A histidine lodged between two cysteines is the landmark of this site on a bacterial heavy-metal-associated domain. The binder is a helical minibinder of 94 residues. Every structure and binding effect here is predicted by computation, and none is measured.

Target: MEKRIRIRGMSCQHCVAAVRKALEGLKGLSRVQVDLEKGEASFDLGEGGSMDQVRRAVGEAGYQVET

Starting binder: NRIVERLKRKVERKKNKPPEDVAEAMGDIFHAINDPKYASEYKEIYDIMEEFKKSLTKEKVEAVRKIFEKRRRFLERNGDDVKAYEEGLEFLSQ

Predicted structure:
């Protein structure tokens, strides 16, 4: 299932790299794409993945998923 | 755009925003100070950095410091370069 989220505090390629790494480290996520200009990430959420894990991983990287 | 002008504009946009936005702007400053291609502008970037901190409440400085600690720990765990955030933490503790 495809998901798209907005991420607060992401403005440069350093931030993009950190967010991508946080999301790619999660089980059940694939096809992770991070768009700097829109401040968004998209991915396919499959078995073993959850949006709570996504929010937590982004938070531990020092960023925040917007609701 | 010249890096100095870009940073000034971002600081003006973000200084009255929630801590995540302020941390974004402060992070850009510390990444620029650690990028050798901006070496001729470091003095001006440091001036922007100092004025920006003066414009923030103590509460917001502390909130940004906590965000920088999370980013530093995450980068360290992944074996990535932590210099910008270590320098930022030292500065924000002054």
């Amino acid at each position: 299932m495809e998901k798209r989220i907005r991420i607060r505090g992401m403005s440069c390629q350093h931030c993009v790299a950190a967010v991508r790494k946080a999301l790619e480290g999660l089980k059940g996520l694939s096809r992770v794409q991070v768009d700097l200009e829109k401040g968004e990430a998209s991915f396919d959420l499959g078995e073993g993945g959850s949006m709570d894990q996504v929010r937590r991983a982004v938070g531990e990287a020092g960023y925040q998923v917007e609701t | 755009n010249r890096i100095v002008e870009r940073l000034k504009r971002k600081v003006e946009r973000k200084k009255n925003k929630p801590p995540e936005d302020v941390a974004e702007a402060m992070g850009d400053i510390f990444h620029a100070i650690n990028d050798p291609k901006y070496a001729s502008e470091y003095k001006e970037i440091y001036d922007i950095m100092e004025e920006f901190k003066k414009s923030l409440t103590k509460e917001k400085v502390e909130a940004v410091r906590k965000i920088f600690e999370k980013r530093r720990r995450f980068l360290e765990r992944n074996g990535d370069d932590v210099k910008a955030y270590e320098e930022g933490l030292e500065f924000l503790s002054q």

The binder's second helix meets the target's Arg8 to Ser11 loop and His14, while its fourth covers a neighboring patch around the target's Ala18 and Gly62. All substitutions are in the binder, and each design is compared with the parent, the best sequence so far.

The first design has proline in place of Lys70, glutamate in place of Arg71 and tyrosine in place of Phe74. Lys70 grazes target Gly59 to Gly62, Arg71 hydrogen-bonds to the target's Gly62 backbone, and Phe74 rests on target Ala18, Lys21, Ala22 and Ala61. Under these substitutions, predicted affinity falls sharply. No reliable pose emerges, and a helix-breaking proline, a reversed charge or an added hydroxyl could each be responsible.

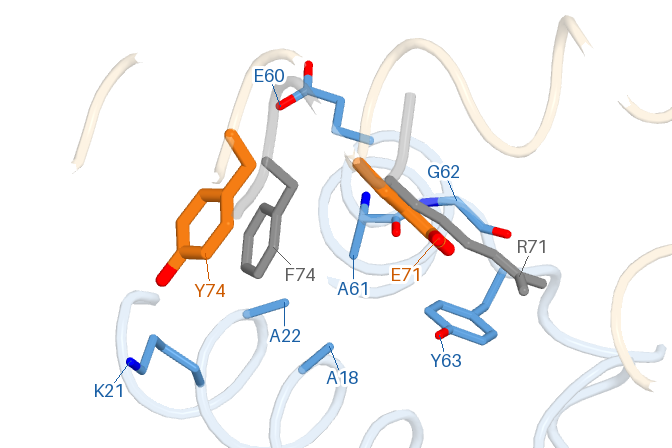
Tyr74 and Glu71 overlaid on the parent's pose near target Ala18 and Gly62, with old side chains gray, new ones orange and target residues blue. Each close-up shows one of several predicted models, with close polar atoms joined by dashes; the text follows the consensus of the predictions, so the two can differ.

Next come alanine in place of Asp21, which forms a salt bridge with target Arg8, and leucine in place of both Lys70 and Phe74. This variant is predicted to associate far less readily than the parent. Its placement is uncertain, perhaps because it loses a charge pair and a broad ring together.

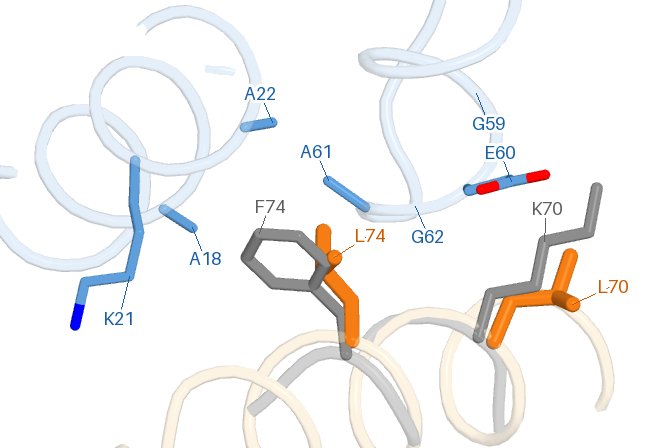
Leu74 and Leu70 overlaid on the parent's pose near target Ala18, Ala22 and Ala61.

Another design has glutamate in place of the salt-bridging Asp21 and alanine in place of Val82, which has no lasting target contact. It is a weaker binder in the model. Glu21 touches target Arg8 without the bridge, though the smaller residue at 82 may also matter.

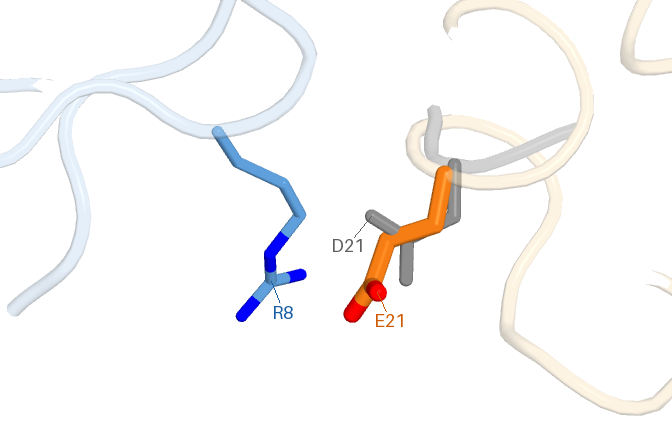
Glu21 beside target Arg8.

Take isoleucine in place of Glu24, which lies against target Gly9 and Ser11, and valine in place of Phe74 on the alanine patch. If you make both, predicted binding drops steeply. No dependable pose remains, and both β-branched residues are relatively poor helix formers.

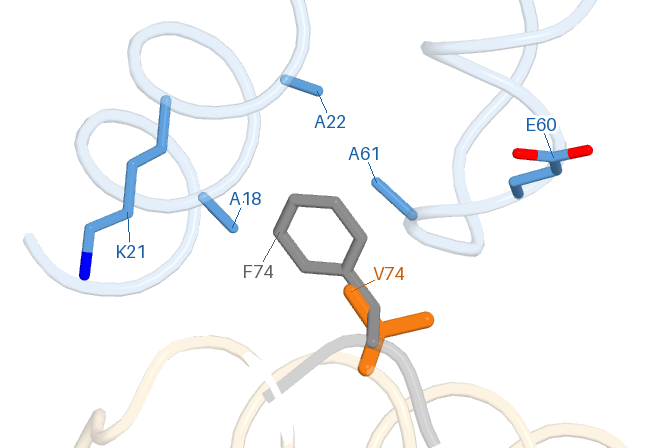
Valine in place of Phe74, near target Ala18, Ala22 and Ala61.

Alanine in place of Glu20, which leans on target Arg8 and Gln64, comes with glutamine in place of Lys70 and leucine in place of Phe74. Swapped into the parent, they badly impair modelled binding. The complex is unresolved, so hydrophobicity alone at 74 may be insufficient.

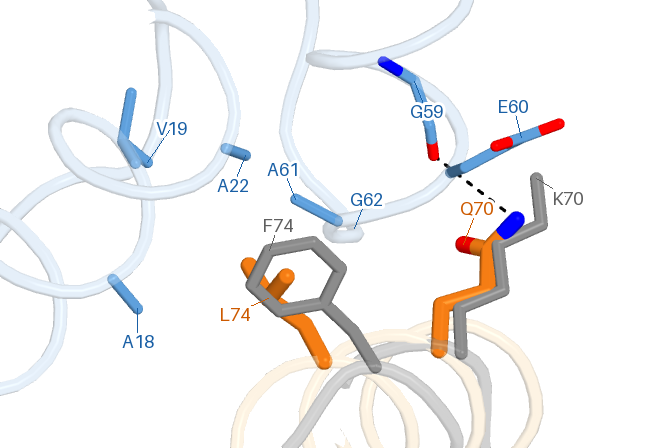
Leu74 and Gln70 near target Ala18, Ala22 and Ala61.

The next design has glutamate in place of Pro18, tyrosine in place of Asp21 and valine in place of Phe74. Pro18 skims target Arg8, beside Asp21's salt bridge. Against the target, it is predicted to perform worse than the parent. The pose is doubtful, plausibly because bridge and ring are both gone.

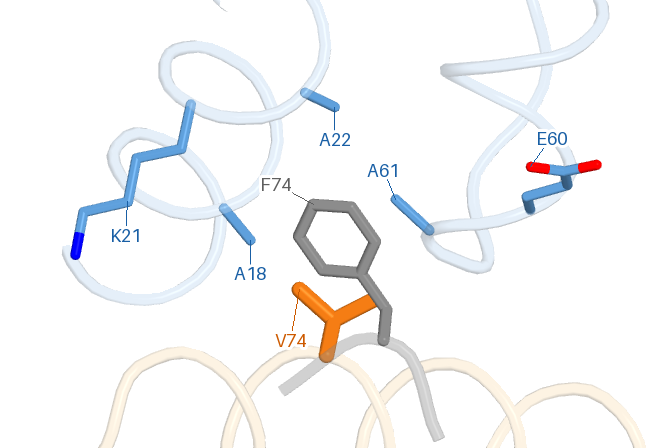
Val74 with target Ala18, Lys21 and Ala61.

Now consider serine in place of His31, methionine in place of Phe74 and glutamate in place of Tyr85. His31 lies against target His14, and Tyr85 brushes target Tyr63. Under these substitutions, computed affinity plunges. No trustworthy pose is found, and removing three rings may cost both contact surface and fold stability.

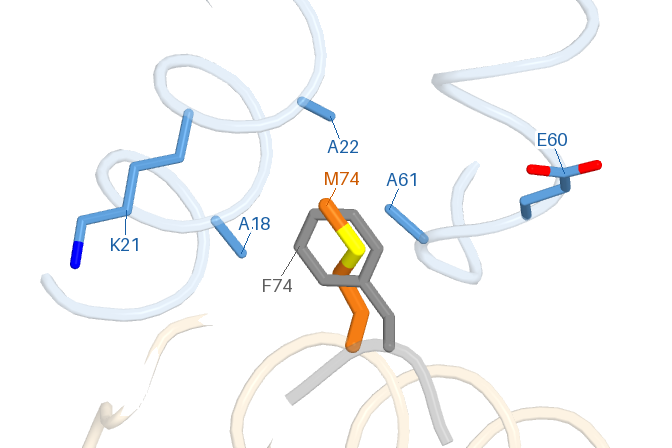
Met74 near target Ala18, Ala22 and Ala61.

Lysine in place of Glu20, next to target Arg8, is paired with asparagine in place of Tyr85, near target Tyr63. Predicted association is much poorer than the parent's. The binder finds no settled position. Repulsion from the target's arginine is a possible cause, as is losing the tyrosine.

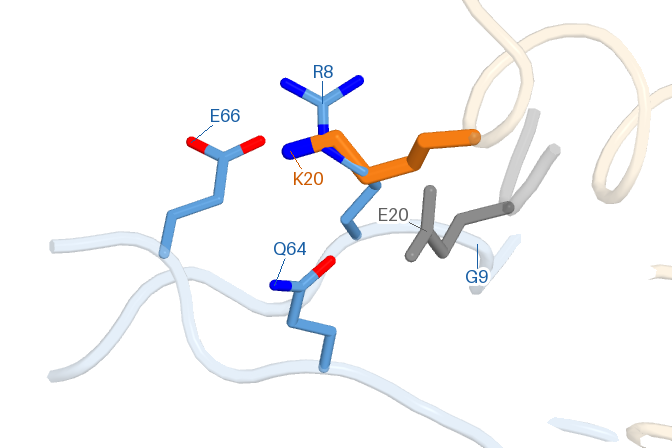
Lys20 overlaid on the parent's pose near target Arg8 and Gln64.

Along the fourth helix, try glycine in place of the hydrogen-bonding Arg71, methionine in place of Phe74, and alanine in place of Asn78, which touches target Lys21. The result is a much weaker predicted binder, with no credible pose. This helix probably loses much of its grip, and glycine may loosen it too.

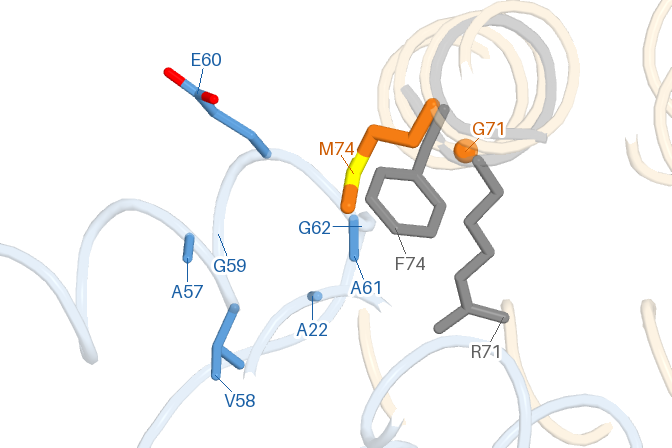
Met74 and Gly71 overlaid on the parent's pose near target Ala22, Ala61 and Gly62.

Then comes isoleucine in place of Glu20 with glutamate in place of Asp21, both residues that contact target Arg8. If you make this pair, predicted binding goes up, and the design becomes the parent. Ile20 reaches target Tyr63 as well as Arg8 and Gln64, while Glu21 only grazes Arg8. Added nonpolar contact is the likely benefit, although isoleucine is never tested alone.

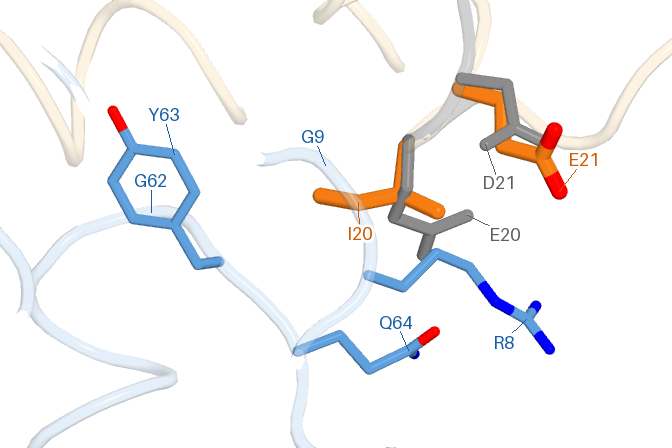
Ile20 and Glu21 with target Arg8, Tyr63 and Gln64.

Alanine in place of Glu24, which now covers target Gly9 to Ser11, joins alanine in place of Arg6 and lysine in place of Glu76, both off the interface. Swapped in, they leave modelled binding about the same, and the parent stays. Ala24's backbone hydrogen-bonds to target Ser11, and Arg71 gains a bond to the target's Gly9 backbone. The long side chain at 24 seems dispensable.

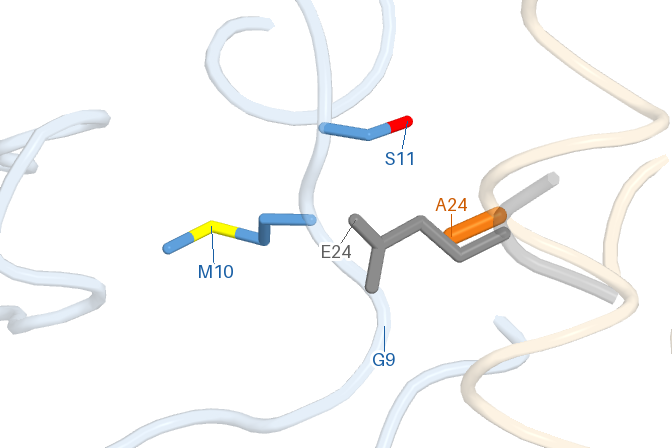
Ala24 beside target Gly9, Met10 and Ser11.

The following design has aspartate in place of Glu21, arginine in place of Phe74 and serine in place of Asn78, which lightly touches target Lys21. It is predicted to perform far worse than the parent. Asp21 restores the bridge to target Arg8, and binder Ile67 and Lys70 settle against target Gly62. However, Arg74 loses target Ala18 and puts positive charge beside target Lys21, which probably outweighs those gains.

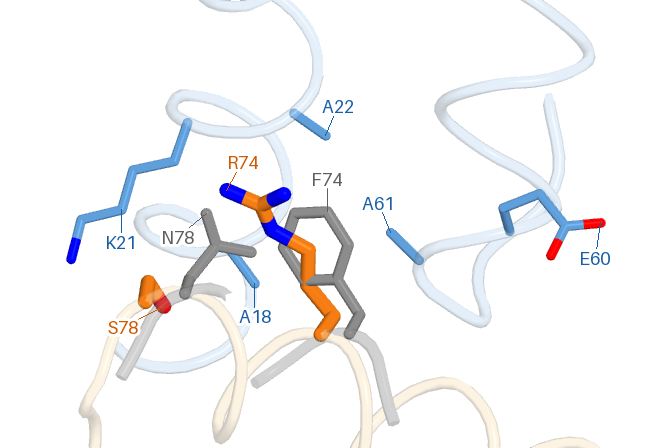
Arg74 and Ser78 near target Ala18, Lys21 and Ala61.

Valine in place of Lys14 and glutamate in place of Asp47 alter positions with no persistent target contact. Under these substitutions, predicted affinity goes down. Neither new residue engages the target and Arg71 gains the bond to target Gly9, so the contacts don't explain the loss.

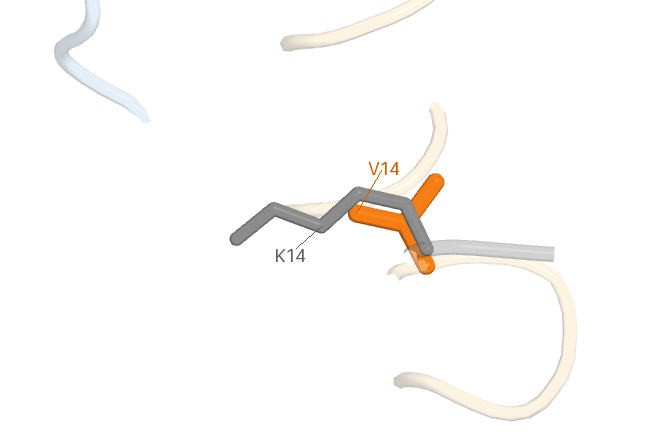
Val14, with no target residue close enough to draw.

Next are serine in place of Asn1, off the interface, alanine in place of Lys70, at the edge of target Gly59 to Gly62, and histidine in place of Asn78, near target Lys21. This variant is expected to associate more readily and takes over as parent. Ala70 keeps its glancing contact, while His78 sits more fully against target Lys21. That ring contact may help, as may alanine's preference for helices.

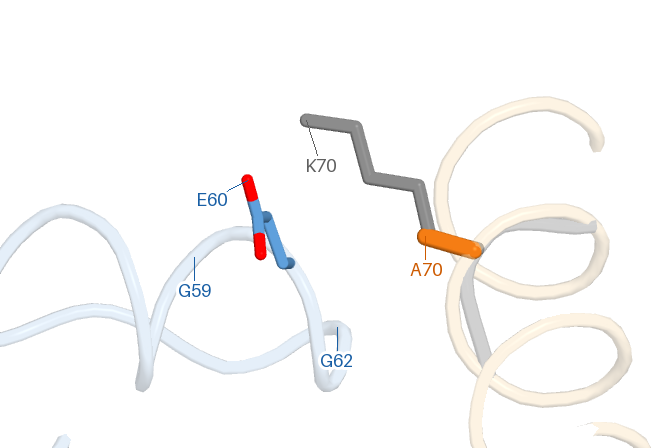
Ala70 near target Gly59, Glu60 and Gly62.

Valine in place of Lys14 and alanine in place of Glu24 return, with lysine in place of Arg65. Only Glu24 steadily touches the target, along Gly9 to Ser11. The design is a stronger predicted binder and becomes the parent. Ala24's backbone bonds to target Ser11, while Lys10 and Arg71 bond to the backbones of target Ser11 and Gly9, respectively. A small residue may let the loop approach, but Ala24 and Val14 appeared earlier without a gain, so context seems to matter.

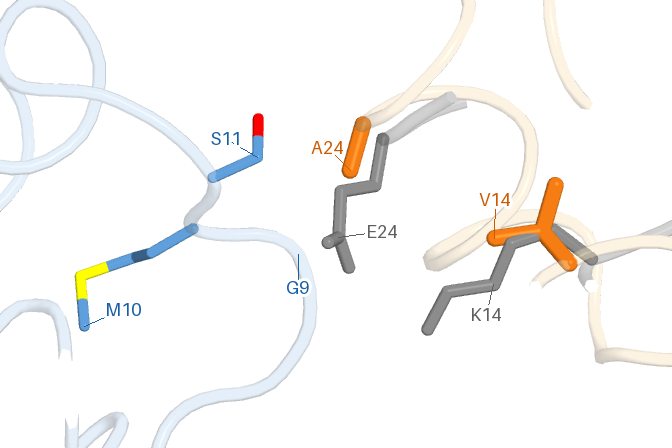
Ala24 and Val14, with target Gly9, Met10 and Ser11.

Now take glutamate in place of Lys10, tyrosine in place of Ala24 and serine in place of Asp28. All three old residues hydrogen-bond to target Ser11. If you make these substitutions, predicted binding falls heavily. No convincing pose survives, likely because hydrogen bonds are lost and tyrosine crowds the loop.

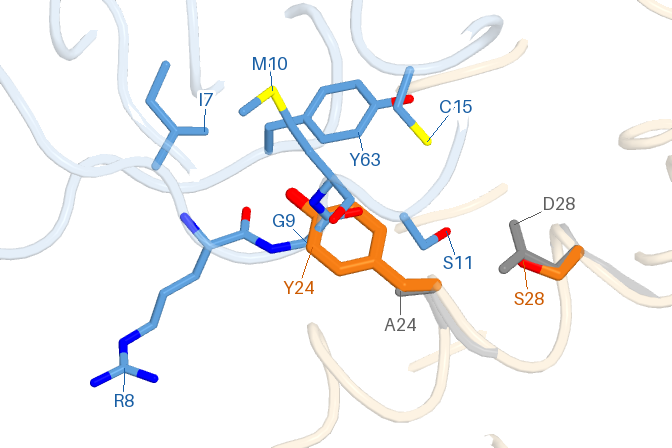
Tyr24 and Ser28 overlaid on the parent's pose near target Gly9, Met10 and Ser11.

Another design has phenylalanine in place of Ile20, histidine in place of Arg71 and leucine in place of Asp80. Ile20 and Arg71 both touch target Tyr63, and Asp80 forms a salt bridge with target Lys21. Swapped in, they severely impair computed binding, leaving the pose uncertain. Histidine is probably too short for arginine's backbone bonds, and leucine cannot pair with a charge.

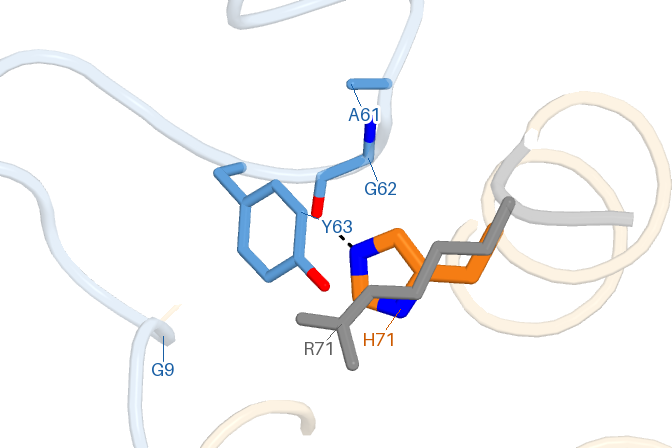
His71 near target Gly9, Gly62 and Tyr63.

Arginine in place of Glu50 and glutamate in place of Lys66 reverse two charges that make no steady target contact. This variant is predicted to perform on par with the parent, which is retained. Both new residues stay off the interface, probably explaining the tolerance.

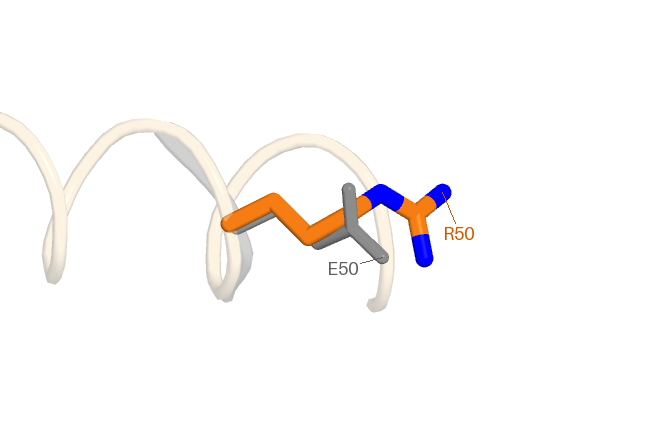
Arg50, with no target residue within drawing range.

The overall best carries Ser1, Val14, Ile20, Glu21, Ala24, Lys65, Ala70 and His78. It is predicted to bind far better than the start, in a confident pose where Glu21 does form a salt bridge with target Arg8.

Final binder: SRIVERLKRKVERVKNKPPIEVAAAMGDIFHAINDPKYASEYKEIYDIMEEFKKSLTKEKVEAVKKIFEARRRFLERHGDDVKAYEEGLEFLSQ

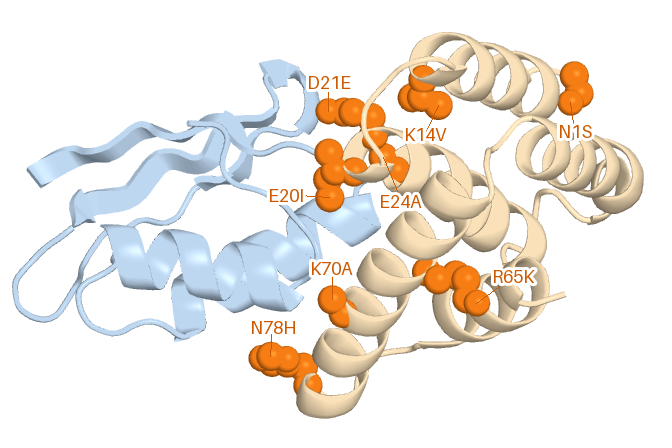
The final complex, with the target pale blue, the binder pale orange and side chains that differ from the start as orange spheres.

For this target, the predictions favor phenylalanine at binder position 74 over the alanine patch, and arginine at 71 reaching the backbones of target Gly9 and Gly62. They favor a nonpolar isoleucine at 20 against target Tyr63, and acids at 21 and 80 facing target Arg8 and Lys21. Around target Ser11, the preferred arrangement is a small residue at 24 with hydrogen-bonding Lys10 and Asp28. Histidines at 31 and 78 cover target His14 and Lys21.

The modelled losses argue against replacing Phe74 or Arg71, putting bulky hydrophobic residues at 24, or placing positive charge beside the target's basic residues. Because every design changes several positions, these preferences remain inferences from combinations.